The target is a bacterial protein containing a DUF6922 domain. The site on it is mostly helical, a patch of aromatic and other nonpolar side chains bordered by a short loop and several acidic residues.

Target sequence: MDKNLKILKELFWDYEWSSVLEKIDSPFVIARVLEIGDEEQVKTLEKAIGKRKVRRFLKKYGRRFLSEMSYNFWIYCYETNKKTQRSYIGNKRSFGRR

The starting binder, a helical miniprotein of 89 residues: MKLDELVDEFIKKFEEYAKKYEDKREFLDKYFDYVIKNVLPDFPSDEAAYVFFKVMREIRRLEREGYSKDELLKRLREILREKLKKYIN

All the structures and binding effects described here are computed predictions, and none has been measured.

The target's M69, F73, W74 and Y76 supply most of the nonpolar surface, with the G37–D38 loop and E39 alongside. From the binder's second helix, F32, I36 and L40 lie along the stretch from M69 to Y76. From its third, Y50, F53 and R57 reach across the patch and toward the loop. Each mutant is built on the best design so far, the incumbent, and compared with it.

We begin with F32Y, at a binder phenylalanine that rests against the target's M69. Predicted binding is reduced. The mutant cannot be placed reliably on the target, so there are no new contacts to inspect. The only addition is a hydroxyl, which suggests that this spot has no room or no partner for a polar group.

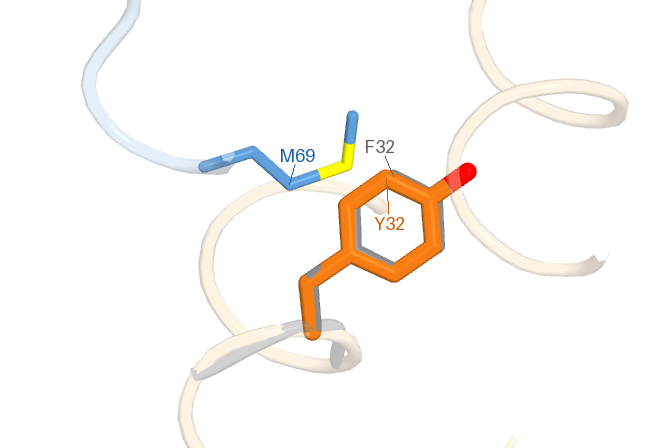
F32Y beside target M69, with the mutant laid onto the earlier pose; in the close-ups the old side chain is gray, the new one orange and target residues blue. Dashes in these pictures mark polar contacts in a single prediction; the description keeps to bonds found in a majority of the models.

F32Y+L40R pairs that change with an arginine in place of a leucine that lies on the target's F73 and Y76 and hydrogen-bonds to Y76 through its backbone. This mutant ranks lower, again with an uncertain pose. A charge may sit poorly on those rings, but F32Y is unfavorable by itself, so we can say only that the arginine does not rescue it.

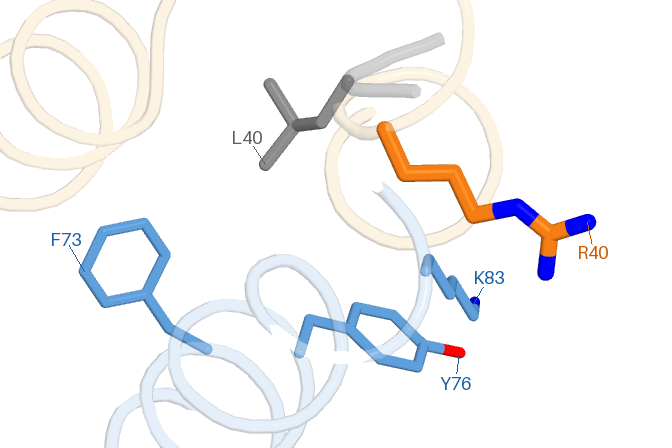
L40R with target F73, Y76 and K83.

L6F enlarges a residue in the binder's first helix that makes no consistent contact with the target. Predicted binding is essentially unchanged, and the starting design stays. The phenylalanine is also out of contact, although the pose moves and binder R57 comes to touch target I36.

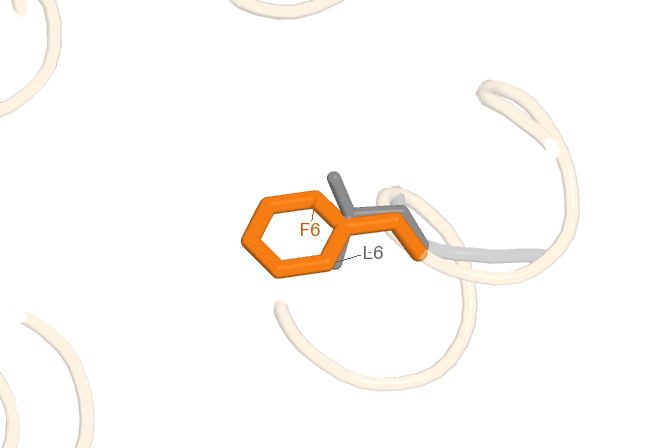
L6F, with the old binder laid onto the new pose and no target residue near enough to draw.

F53I alters the binder ring that sits among the target's M69, S70, F73 and W74. Computed binding goes down, and the model no longer settles on a binding mode. Isoleucine is still hydrophobic, but it is shorter and branched near the backbone, and it probably cannot cover the surface that a flat ring does.

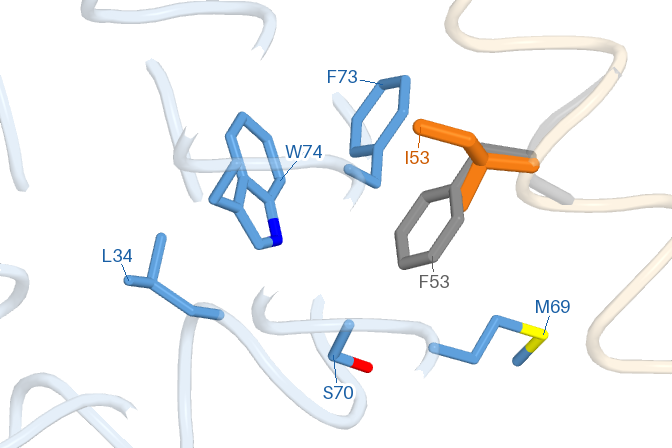
F53I, laid onto the earlier pose, among target L34, M69, S70, F73 and W74.

In R57W, the binder residue replaced is an arginine that hydrogen-bonds to the backbone of target E35 and G37 and leans on M69. The mutant is expected to be a weaker binder, and its placement is unreliable. Tryptophan offers plenty of surface, but its rigid ring and lone NH are unlikely to reproduce the way a guanidinium engages neighboring backbone carbonyls.

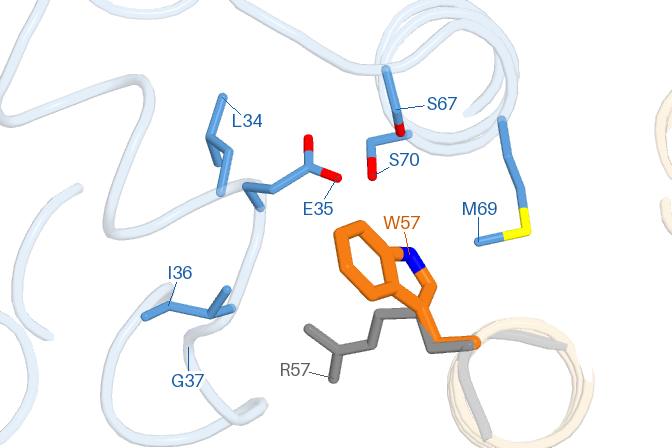
R57W, laid onto the earlier pose, with target L34 through G37, S67, M69 and S70.

I88F changes a loop residue near the binder's C terminus that has no lasting contact with the target. Predicted binding is improved, and this mutant becomes the incumbent. The pose shifts, but F88 makes no persistent contact either, so the contacts do not explain the gain.

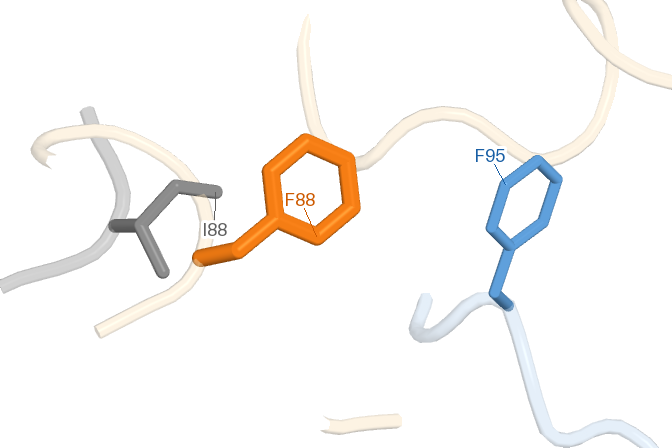
I88F with target F95.

F53Q puts an amide where the binder's phenylalanine meets M69, S70, F73 and W74. Predicted binding is much weaker, with no dependable pose. Glutamine gives up both the ring and its nonpolar character. Taken with the isoleucine, this suggests that the hollow needs a side chain of the right shape as well as a greasy one.

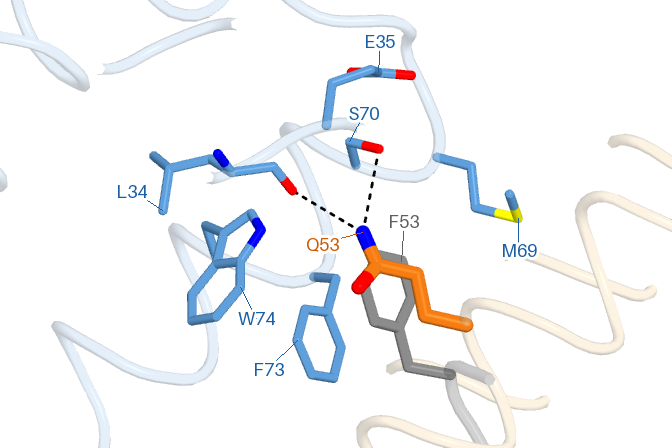
F53Q among target L34, E35, M69, S70, F73 and W74.

R57A trims to a methyl group the arginine that bonds to the target backbone at E35 and G37 and touches M69. The mutant ranks far lower, and its position on the target is unresolved. Alanine adds no bulk, so crowding cannot be the common problem with substitutions here. The likelier cause is the loss of the arginine's own interactions.

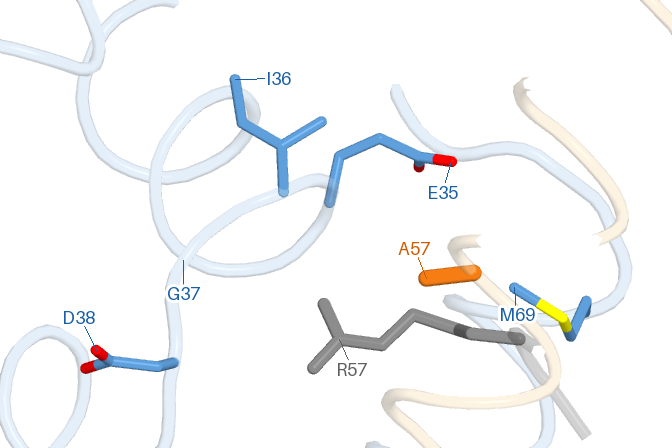
R57A with target E35 through D38 and M69.

R57N offers the same stretch of target backbone a neutral polar side chain in place of the arginine. Computed binding drops sharply, and again no trustworthy complex emerges. Asparagine can donate hydrogen bonds, but it probably falls short of the carbonyls, and it brings no positive charge to an acidic neighborhood.

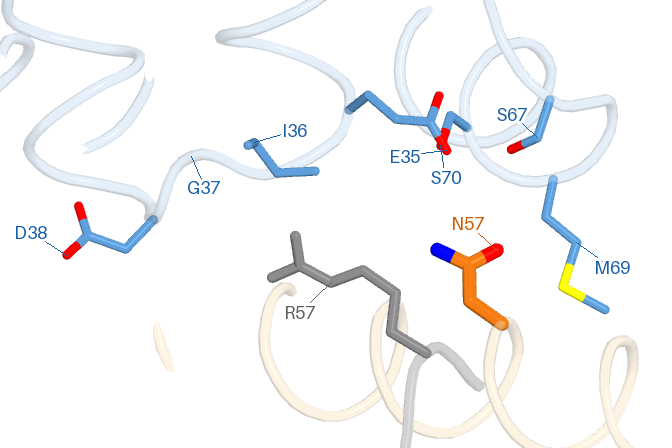
R57N with target E35 through D38, S67, M69 and S70.

F32V+D42E shrinks the binder's ring on M69 and lengthens an aspartate that, in the incumbent, forms a salt bridge with R97 near the target's C terminus. Predicted binding is greatly reduced, and the binding mode is uncertain. Valine may leave a gap over M69, while glutamate keeps the charge but could alter the geometry of the bridge. The two effects cannot be separated.

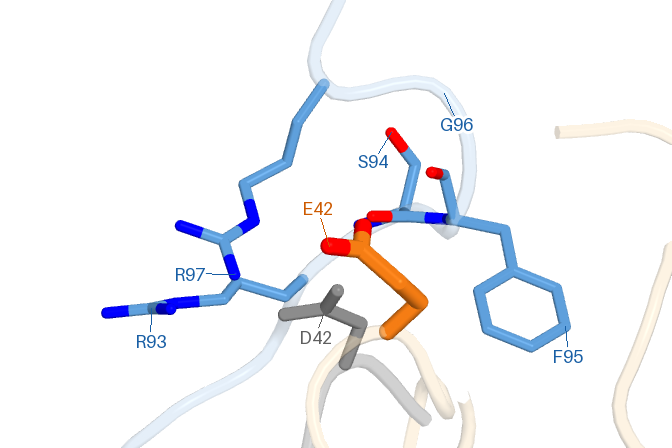
D42E, laid onto the earlier pose, with target R93 through R97.

L40E+E47N introduces an acid where the binder's leucine contacts F73 and Y76, and removes one that just grazes target E39. We expect a much weaker binder from this pair, which the model cannot place with any assurance. A carboxylate against aromatic rings is the more plausible culprit, since losing a negative charge near E39 ought to be harmless, though neither mutation is tested alone.

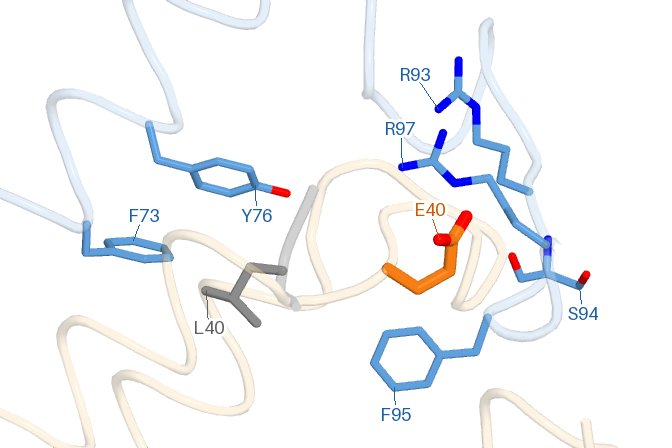
L40E, laid onto the earlier pose, with target F73, Y76, R93, S94, F95 and R97.

Y50F removes the hydroxyl from a binder tyrosine that hydrogen-bonds to the backbone of G37 and E39 and lies against D38, E39, F73 and W74. Predicted binding is much stronger, and Y50F joins I88F in the incumbent. The ring keeps its packing partners while the hydrogen bonds go and the pose adjusts. Binder K54 now forms a salt bridge with D38, and R57 adds a hydrogen bond to the backbone of L34 and a contact with target I36.

The hydroxyl may have been holding the third helix in a less favorable position, or its bonds may not have repaid the cost of shedding water. A hydrogen bond seen in a model is not necessarily worth keeping.

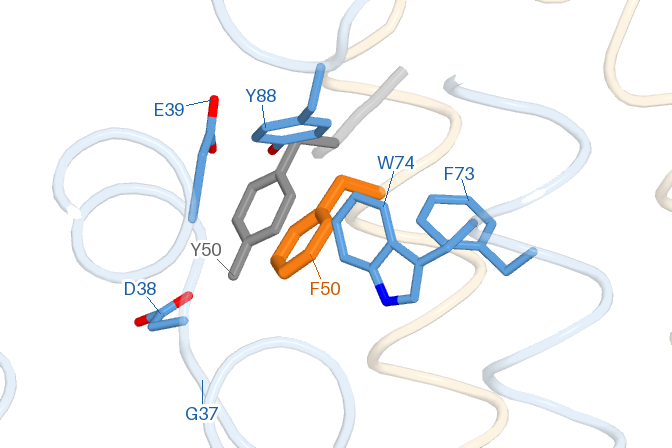
Y50F with target G37, D38, E39, F73, W74 and Y88.

I36L+F53Y changes the branching of the binder residue on N72, F73 and Y76, and adds a hydroxyl to the ring among M69, S70, F73 and W74. The mutant ranks lower. L36 keeps the same partners, while Y53 gains hydrogen bonds to S70 and the L34 backbone but leaves M69. Elsewhere, binder R57 loses its own bond to L34, L40 parts from F73, and P41 parts from Y76. The new hydroxyl may compete with R57 and loosen the packing, although the leucine could share the blame.

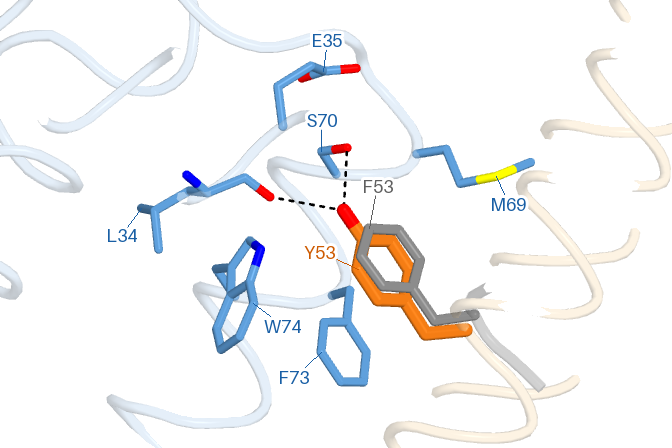
F53Y among target L34, E35, M69, S70, F73 and W74.

R60N shortens a binder arginine that only brushes M69. Computed binding goes down. The pose moves and the asparagine makes fuller contact with M69, so the local contacts do not account for the decline. Losing a positive charge near an acidic site, or placing a poor helix former in a helix, might contribute.

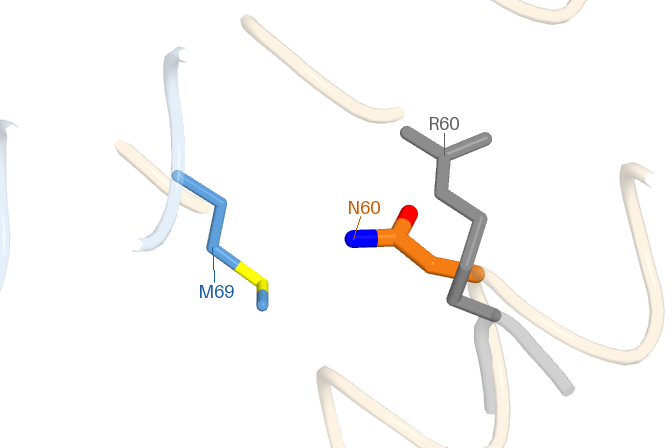
R60N beside target M69.

D29I replaces a binder aspartate that lies against the target's E68, one negative charge beside another. Predicted binding falls steeply. The isoleucine still touches E68, but farther along the helix L40 loses both its packing and its backbone hydrogen bond with Y76. Removing an apparent repulsion therefore does not pay here, perhaps because a branched hydrophobic residue suits a charged rim poorly and disturbs how the second helix sits.

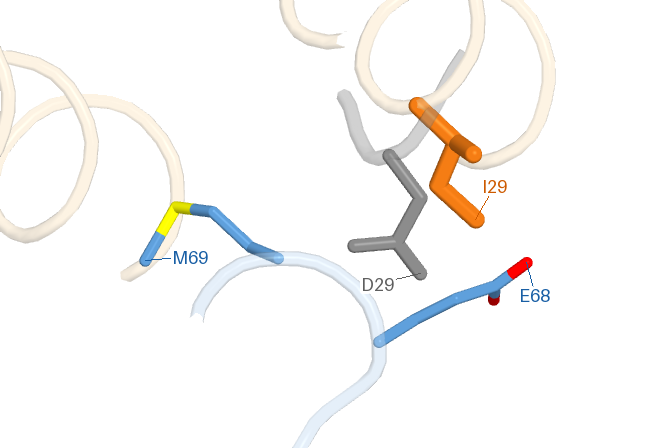
D29I with target E68 and M69.

F27L+A49N combines a change at a binder position with no regular target contact and one at an alanine that skims F73. Predicted binding is improved, and both mutations pass into the incumbent. L27 stays out of contact, N49 lightly touches F73 and Y76, and the pose shifts. Neither mutation can take the credit alone, and such faint contacts hardly explain the gain. The backbone hydrogen bond from L40 to Y76 disappears here too, so that bond seems dispensable.

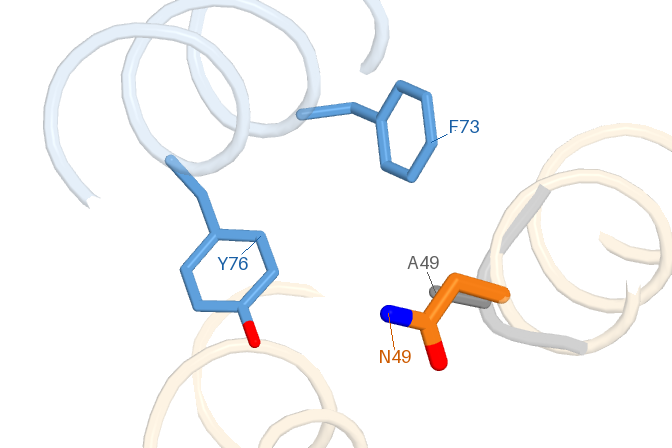
A49N with target F73 and Y76.

F32E+F50R puts charges in place of two binder rings, one now resting on M69 and F73, the other on D38, E39, F73 and W74. The mutant ranks far lower and has no well-defined pose. Arginine might seem a good match for D38 and E39, but position 50 also faces aromatic residues, and glutamate has little to offer M69. Lost nonpolar packing is the likely reason, at either position or both.

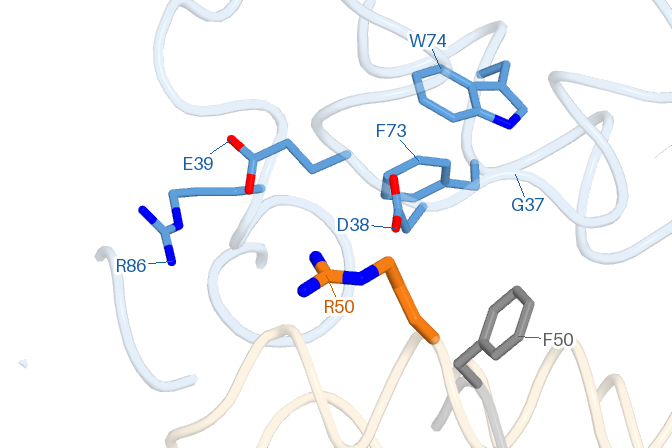
F50R with target G37, D38, E39, F73, W74 and R86.

F10L+Y31F changes two binder residues that make no sustained contact with the target. Computed binding stays about level, and the incumbent is retained. Neither new side chain engages the target. The pose shifts and D29 no longer rests against E68, with no evident net effect.

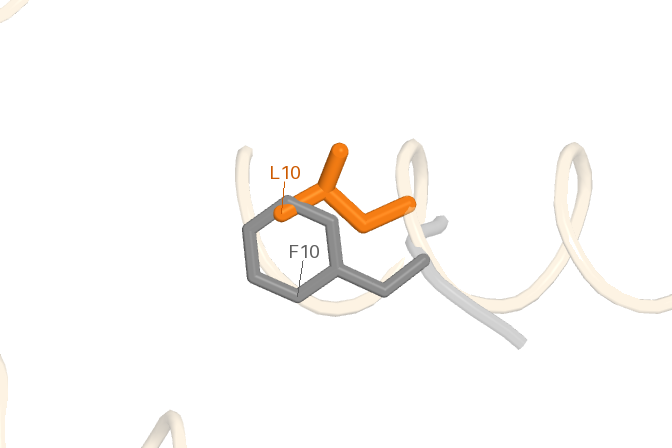
F10L, with no target residue close enough to be drawn.

The best design overall is F27L+A49N+Y50F+I88F. It ranks far above the starting binder, and its interface is predicted with confidence.

Final sequence: MKLDELVDEFIKKFEEYAKKYEDKRELLDKYFDYVIKNVLPDFPSDEANFVFFKVMREIRRLEREGYSKDELLKRLREILREKLKKYFN

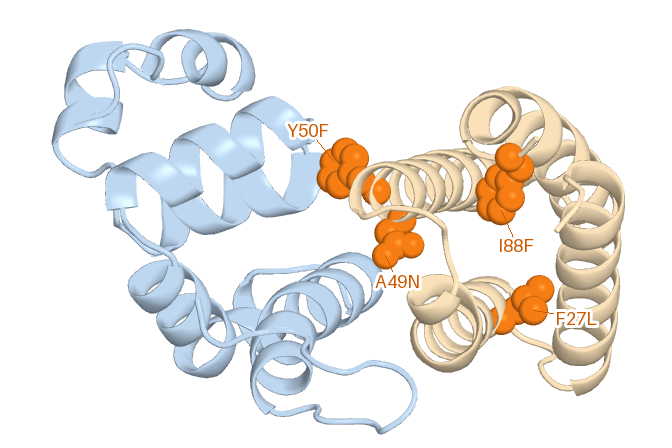
The final complex, with the target in pale blue, the binder in pale orange and the side chains that differ from the start as orange spheres.

For this target, the predictions favor a continuous nonpolar face over M69, F73, W74 and Y76. Phenylalanine is preferred at binder positions 32, 50 and 53, and at each one a tyrosine ranks lower. I36, L40 and P41 extend that face to Y76, and M56 adds to the cover on M69. These aliphatic positions are less well tested, since 36 and 40 are only changed alongside other residues and 41 and 56 not at all.

At the acidic edge, the predictions favor long, positively charged side chains. Arginine at binder position 57 reaches the backbone of L34, E35 and G37, and no bulky, small or neutral polar replacement tried can stand in for it. K54 pairs with D38 in the model, and R60 and D29 are better kept than swapped for asparagine and isoleucine, respectively. F88 and the L27 and N49 pair are worth retaining, though the reasons remain unclear. The changes to avoid are shrinking the phenylalanines or adding hydroxyls to them, putting charges on the nonpolar patch, and assuming that an extra hydrogen bond or one less like-charge pair must improve predicted binding.